Fitting a nanobody to ribosome-binding factor A

How does a binder grip a surface that mixes oily side chains, charged groups and exposed backbone? It must cover the nonpolar parts while giving buried polar groups something to replace the water they lose. Here a nanobody faces that problem on ribosome-binding factor A from a Gemmatimonadota bacterium.

Target sequence: MPHRYRRADRVDALLKQEIARVMREEVKDPRVGFATVMDVASSPDLRHARIYVSVMGTETEKEETLSALRSASGFVRARVGEEITLKHLPELHFELDRSLEKAARIDAILGGRRTPDPSEE

Starting nanobody: QVQLQESGGGLVQAGGSLRLSCAASGRTSSLIAMGWFRQAPGKEREFVATVNVKKDSTVYADFVKGRFTLSRDNAKNMVYLQMNSLKPEDTAVYYCGAARSVTFVLYAQAYDYWGQGTQVTVSS

Predicted structure:
């Protein structure tokens, strides 16, 4: 998309980077499983940001991970705010990302836990 | 703090098998994930497989496609990578990594400790 690179896209990239750092380094909830931030989509006014997370595991593990991240959203937001200079820091809404189950794979996910390609080389 | 030692690399013909081992020593109680990455010359480290050492759950890179199996010895903070049906494309230095978190384990940056690597060479 030739006009995809906007200020919101730049803010989304910064948010993704800092959210990833906080999740990796500072979120301690043992309910969090193998989770990776796939995308961040902020609203144009930066009041809200959706955080799409891919989670590897059973459906129960996915639900537990998402619940833990949602419970931690205020903590994550506060920690991100210490590193990013924005006039308004968005509220964070964690959503399960299932787009990789429908699209071409990327190197961030999909080991062999779900219906893997049975023709492993 | 934590030391990782890989072993089991070597030269093998295509279609063959190797078993890699990684032993963690030191202050291992904080470790949550242990896994394997590989690096071919001129490329970045590429995720292979990781296990959550507290829950015994495992994730694999797509290219593994059931050829590799990650297992561990609960008592010894050891992980093993059984590599079957090896291809020339699997040729790389294999690194053991350990992390204090299970998030972002598909990325090398998530790992706090690394071994020195073991060479795997698959000839045609």
């Amino acid at each position: 998309m030739p006009h995809r690179y906007r200020r919101a896209d730049r803010v989304d990239a910064l948010l993704k980077q800092e959210i990833a750092r906080v999740m990796r380094e500072e979120v301690k909830d043992p309910r969090v499983g193998f989770a990776t931030v796939m995308d961040v989509a902020s609203s144009p006014d930066l009041r809200h940001a959706r955080i799409y997370v891919s989670v590897m595991g059973t459906e129960t593990e996915k639900e537990e991970t998402l619940s833990a991240l949602r419970s931690a959203s205020g903590f994550v937001r506060a920690r991100v705010g210490e590193e990013i200079t924005l006039k308004h820091l968005p509220e964070l809404h964690f959503e399960l990302d299932r787009s990789l189950e429908k699209a071409a794979r990327i190197d961030a996910i999909l080991g062999g836990r779900r219906t893997p390609d049975p023709s492993e080389e | 703090q934590v030391q990782l030692q890989e072993s089991g690399g070597g030269l093998v013909q295509a279609g063959g098998s190797l078993r890699l081992s990684c032993a963690a020593s030191g202050r291992t109680s904080s470790l949550i994930a242990m896994g394997w990455f590989r690096q071919a010359p001129g490329k970045e480290r590429e995720f292979v497989a990781t296990v959550n050492v507290k829950k015994d759950s495992t994730v694999y890179a797509d290219f593994v496609k059931g050829r590799f199996t990650l297992s561990r010895d609960n008592a010894k903070n050891m992980v093993y990578l059984q590599m079957n049906s090896l291809k020339p494309e699997d040729t790389a230095v294999y690194y053991c990594g350990a992390a204090r978190s299970v998030t972002f384990v598909l990325y090398a940056q998530a790992y706090d400790y690394w071994g020195q690597g073991t060479q795997v060479t698959v000839s045609s």

Numbering runs sequentially along each chain, with no antibody scheme. At the start, the nanobody's CDR2 and CDR3 loops gather around target F34, and CDR3 also reaches target R24 and the strand from A35 to V37. Each variant carries substitutions in the parent, the best nanobody so far, and is compared with it. All structures and outcomes are computed, and none has been confirmed by experiment.

Q: I32 in CDR1 has no steady contact with the target. Does I32R strengthen binding?

A: No, predicted binding gets weaker, and the complex has no reliable pose. With no steady contact to lose, the contacts do not explain why.

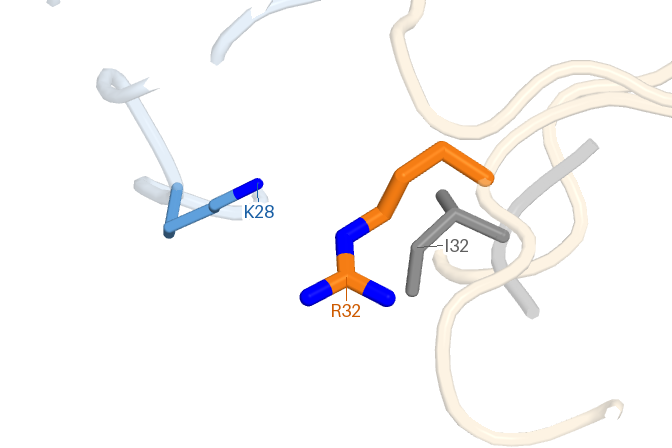
I32R is shown with target K28, with the old side chain gray, the new one orange and the target residue blue. In every panel, a dashed line is a polar contact in that particular model; the description keeps to bonds found in a majority of the models.

Q: Binder D56 makes no steady contact, while binder Y107 rests against target T36. What does D56E+Y107L do to affinity?

A: It reduces predicted affinity, and the binder's placement is uncertain. Leucine may be a poor replacement for the ring, but either substitution could be responsible.

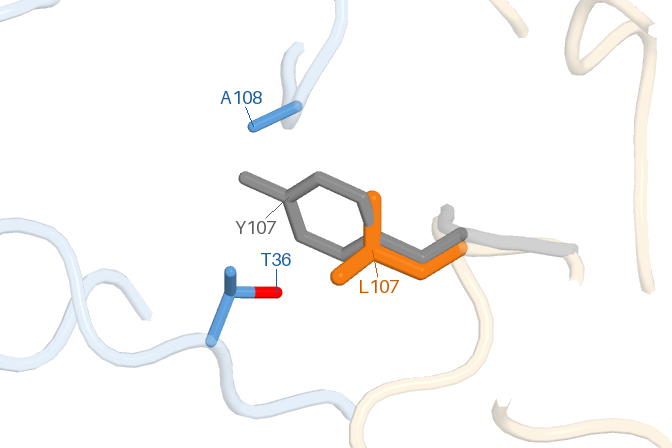
Y107L is overlaid on the parent's pose, with target T36 and A108.

Q: Binder S57 grazes target F34 and E61, and binder L106 grazes target T36. What happens to affinity with S57K+L106I?

A: Computed affinity falls, and no dependable pose emerges. The effects of the long lysine and the differently branched isoleucine cannot be separated.

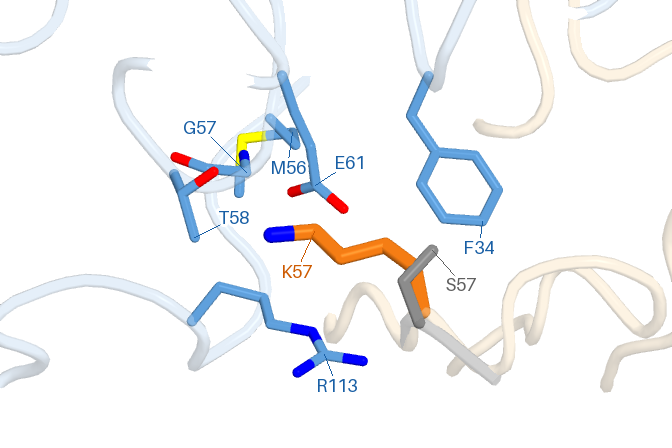
S57K is overlaid on the parent's pose, with target F34, M56 and E61.

Q: F104 in CDR3 lies against target A20, M23, T36 and V37, and shares a backbone hydrogen bond with target A35. Does F104E improve recognition?

A: Yes, predicted recognition improves, and this variant becomes the parent. The pose shifts. Glutamate keeps the contacts with target A20, A35 and T36, loses the packing on M23 and V37, and hydrogen-bonds to the V37 backbone. This strand probably rewards a hydrogen-bond acceptor more than nonpolar bulk.

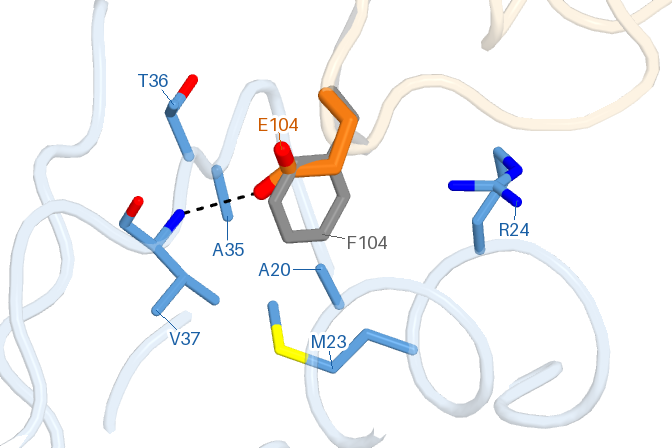
F104E is shown with target A20, M23, A35, T36 and V37.

Q: Binder N52 and V105 both press against target F34. Does N52V+V105F strengthen binding?

A: No, modelled binding gets much weaker, without a trustworthy pose. Reshaping two neighbors of target F34 may spoil the fit around its ring, though neither can be blamed alone.

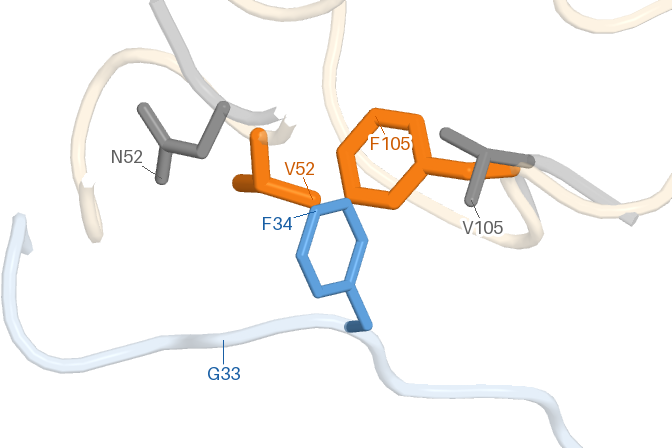
N52V+V105F is overlaid on the parent's pose, with target G33 and F34.

Q: K55 in CDR2 hydrogen-bonds to the backbone of target P30. What does K55F do to affinity?

A: It sharply reduces predicted affinity and leaves the pose unresolved. A phenyl ring cannot donate a hydrogen bond as lysine's amine can, so a tether to this target loop is probably lost.

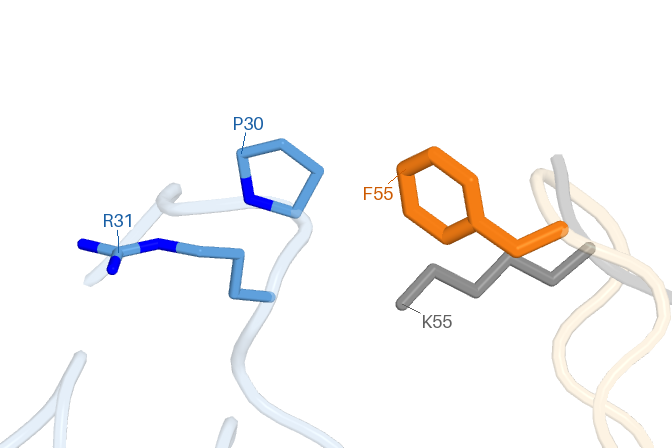
K55F is shown with target P30 and R31.

Q: Binder S57 only brushes target F34 and E61. What happens to affinity with S57M?

A: Expected affinity falls steeply, and the binder cannot be placed with confidence. This CDR2 position may need a small polar side chain, which would also fit the earlier variant containing lysine.

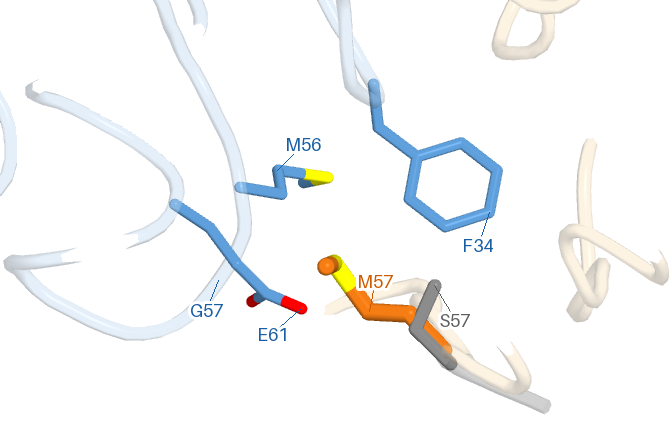
S57M is overlaid on the parent's pose, with target F34, M56, G57 and E61.

Q: Binder E104 touches target A20 and T36 and bonds to the backbone of A35 and V37. Does E104T improve recognition?

A: No, predicted recognition is far worse, with no reliable pose. Short, branched threonine probably offers neither glutamate's polar reach nor the broad packing of the original phenylalanine.

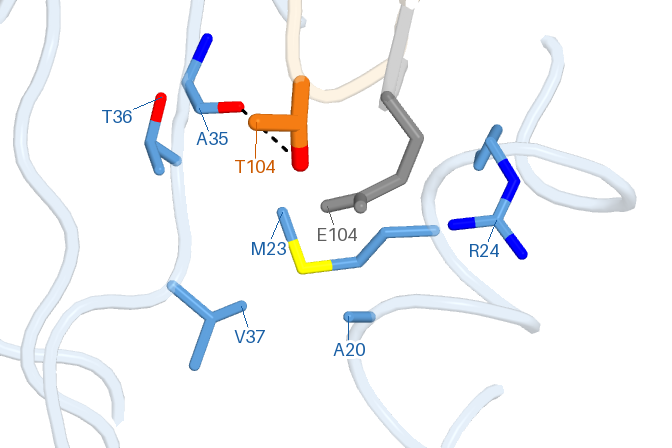
E104T is shown with target A20, A35, T36 and V37.

Q: V51 in CDR2 makes only glancing contact with target F34. Does V51Y strengthen binding?

A: No, computed binding gets much weaker, and the arrangement is uncertain. So faint a contact explains little, but a bulky tyrosine might displace binder T50 and N52, which both meet that ring.

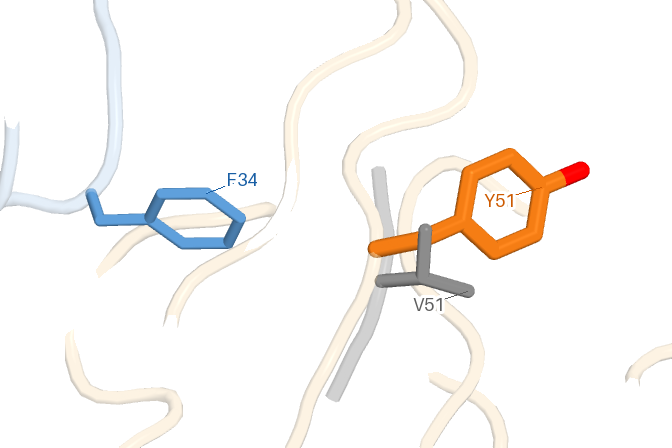
V51Y is shown with target F34.

Q: Binder N52 sits against target F34, and binder Q109 just reaches target R24. What does N52S+Q109D do to affinity?

A: It reduces predicted affinity. Serine still meets target F34, but aspartate makes no steady contact, despite having the opposite charge to target R24. Both new side chains are shorter, and either may fit less well.

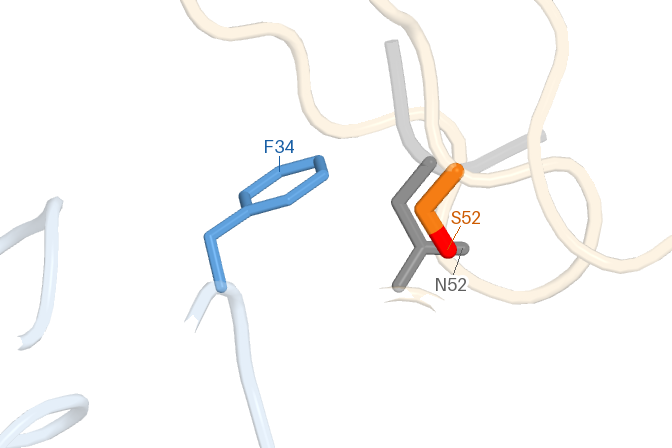
N52S is shown with target F34.

Q: Binder S57 still skims target F34 and E61. What happens to affinity with S57F?

A: Modelled affinity drops greatly, and no credible pose appears. Lysine, methionine and phenylalanine differ in chemistry but are all larger than serine, which suggests limited room or a loop shape that depends on serine.

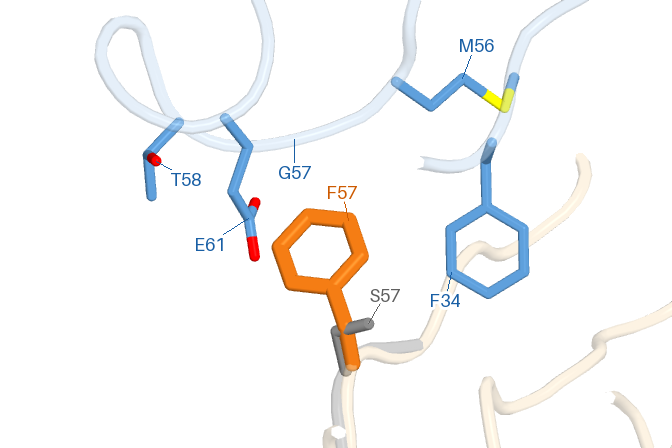
S57F is overlaid on the parent's pose, with target F34, M56 and E61.

Q: Binder K55 holds its hydrogen bond to the backbone of target P30. Does K55Y improve recognition?

A: No, predicted recognition worsens greatly, and the pose is in doubt. Tyrosine can donate a hydrogen bond, yet it fares poorly, as phenylalanine does. Lysine's flexibility or charge may be what matters.

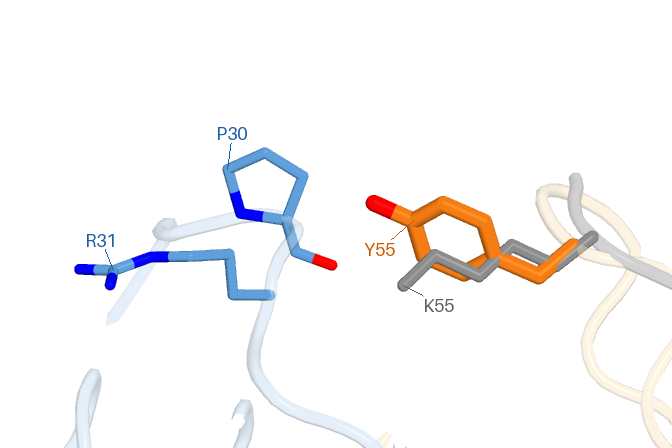
K55Y is overlaid on the parent's pose, with target P30 and R31.

Q: V102 in CDR3 nestles against target G33 and F34. Does V102F strengthen binding?

A: No, binding is predicted to be far weaker, with no dependable placement. Glycine lets a partner come close to the target backbone, and a phenyl ring is probably too large for that approach.

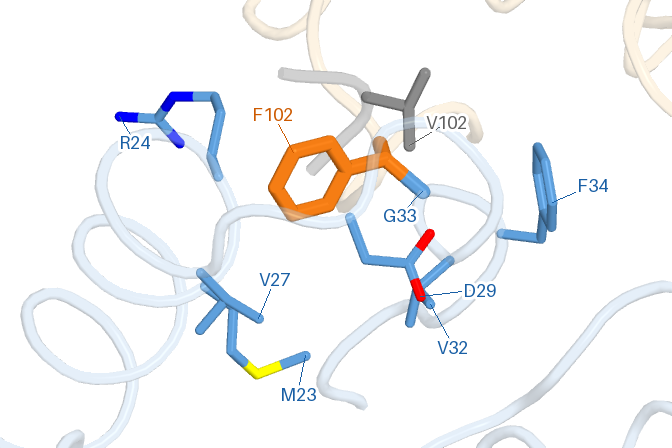
V102F is shown with target M23, R24, V32, G33 and F34.

Q: Binder V102 contacts target G33 and F34, while binder A110 scarcely reaches target R24. What does V102T+A110V do to affinity?

A: It raises predicted affinity, and both substitutions join F104E in the parent. T102 keeps the packing and adds hydrogen bonds to the backbone of target V32 and G33, while V110 now leans on target R24. Threonine offers a hydroxyl within valine's shape, and valine offers more surface than alanine. Either or both may account for the gain.

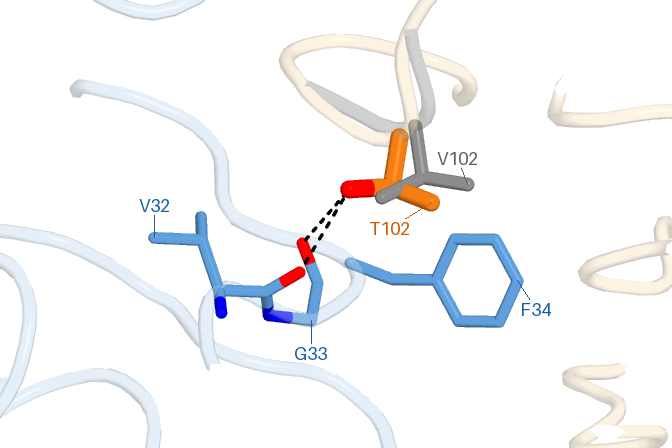
V102T is shown with target V32, G33 and F34.

Q: Binder V59 lies against target F34 and M56, and binder Y107 against target T36. What happens to affinity with V59R+Y107W?

A: Computed affinity falls sharply, and the pose changes. R59 touches target F34, M56 and E61, bonds to the M56 backbone and forms a salt bridge with E61. W107 leaves target T36 and only grazes A104. The two larger side chains may together force a poorer overall fit, which attractive local contacts cannot repay.

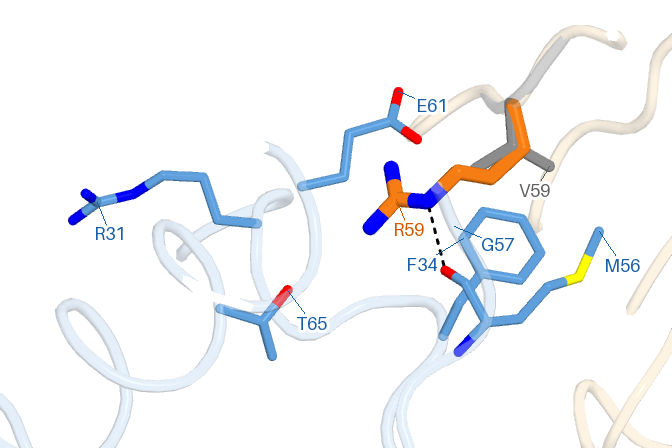
V59R is shown with target F34, M56 and E61, with the parent overlaid on the new pose.

Q: The ring of binder Y107 rests on target T36. Does Y107F improve recognition?

A: Yes, predicted recognition improves, and the substitution is kept. F107 retains target T36 and adds I109, L110 and R113 on a target helix. Elsewhere, binder D62 gains contacts with target A104 and I106, including a hydrogen bond to the I106 backbone. Removing the hydroxyl probably lets the helix's nonpolar side chains settle against the ring.

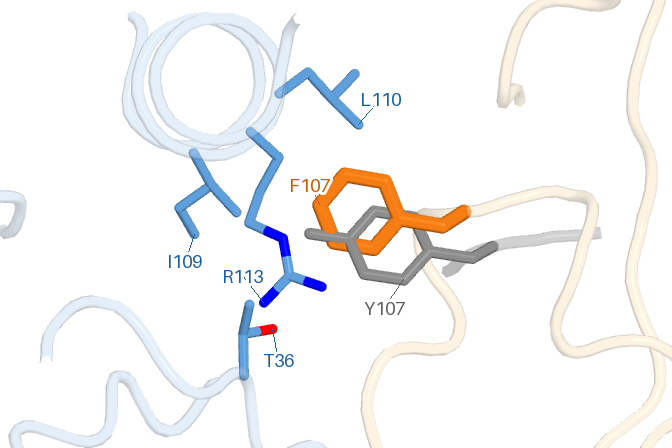
Y107F is shown with target T36, I109, L110 and R113.

The best design overall is V102T+F104E+Y107F+A110V. It is predicted to bind far better than the starting nanobody, and its interface is modelled with confidence.

Final nanobody: QVQLQESGGGLVQAGGSLRLSCAASGRTSSLIAMGWFRQAPGKEREFVATVNVKKDSTVYADFVKGRFTLSRDNAKNMVYLQMNSLKPEDTAVYYCGAARSTTEVLFAQVYDYWGQGTQVTVSS

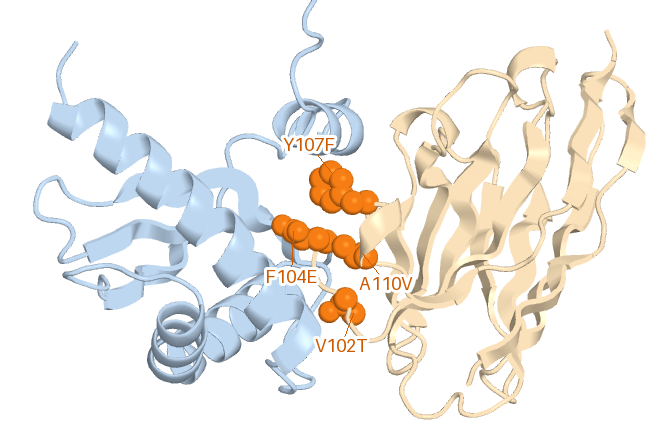
The final complex has the target in pale blue, the binder in pale orange and the side chains that differ from the start as orange spheres.

What, then, does this target want? The predictions favor modest side chains around target F34, supplied by binder T50, N52, V59, T102 and V105. They also favor polar partners for the target's backbone: a flexible lysine at binder position 55 for P30, serine at 101 for R24, threonine at 102 for V32 and G33, and a long glutamate at 104 for V37. In the final model, that glutamate also forms a salt bridge with target R113. Valine at binder position 110 covers target R24, although its benefit is seen only together with T102.

Against the target helix bearing I106, I109 and L110, the predictions favor nonpolar packing, with a plain phenyl ring at binder position 107 alongside binder L106 and F47. Framework D62 bonds to the backbone at the start of that helix.

The predictions argue against extra bulk at binder positions 51, 57 and 102, aromatic rings at 55, and short threonine at 104. On this surface they favor side chains that fit the available space and satisfy nearby backbone over those that simply add size.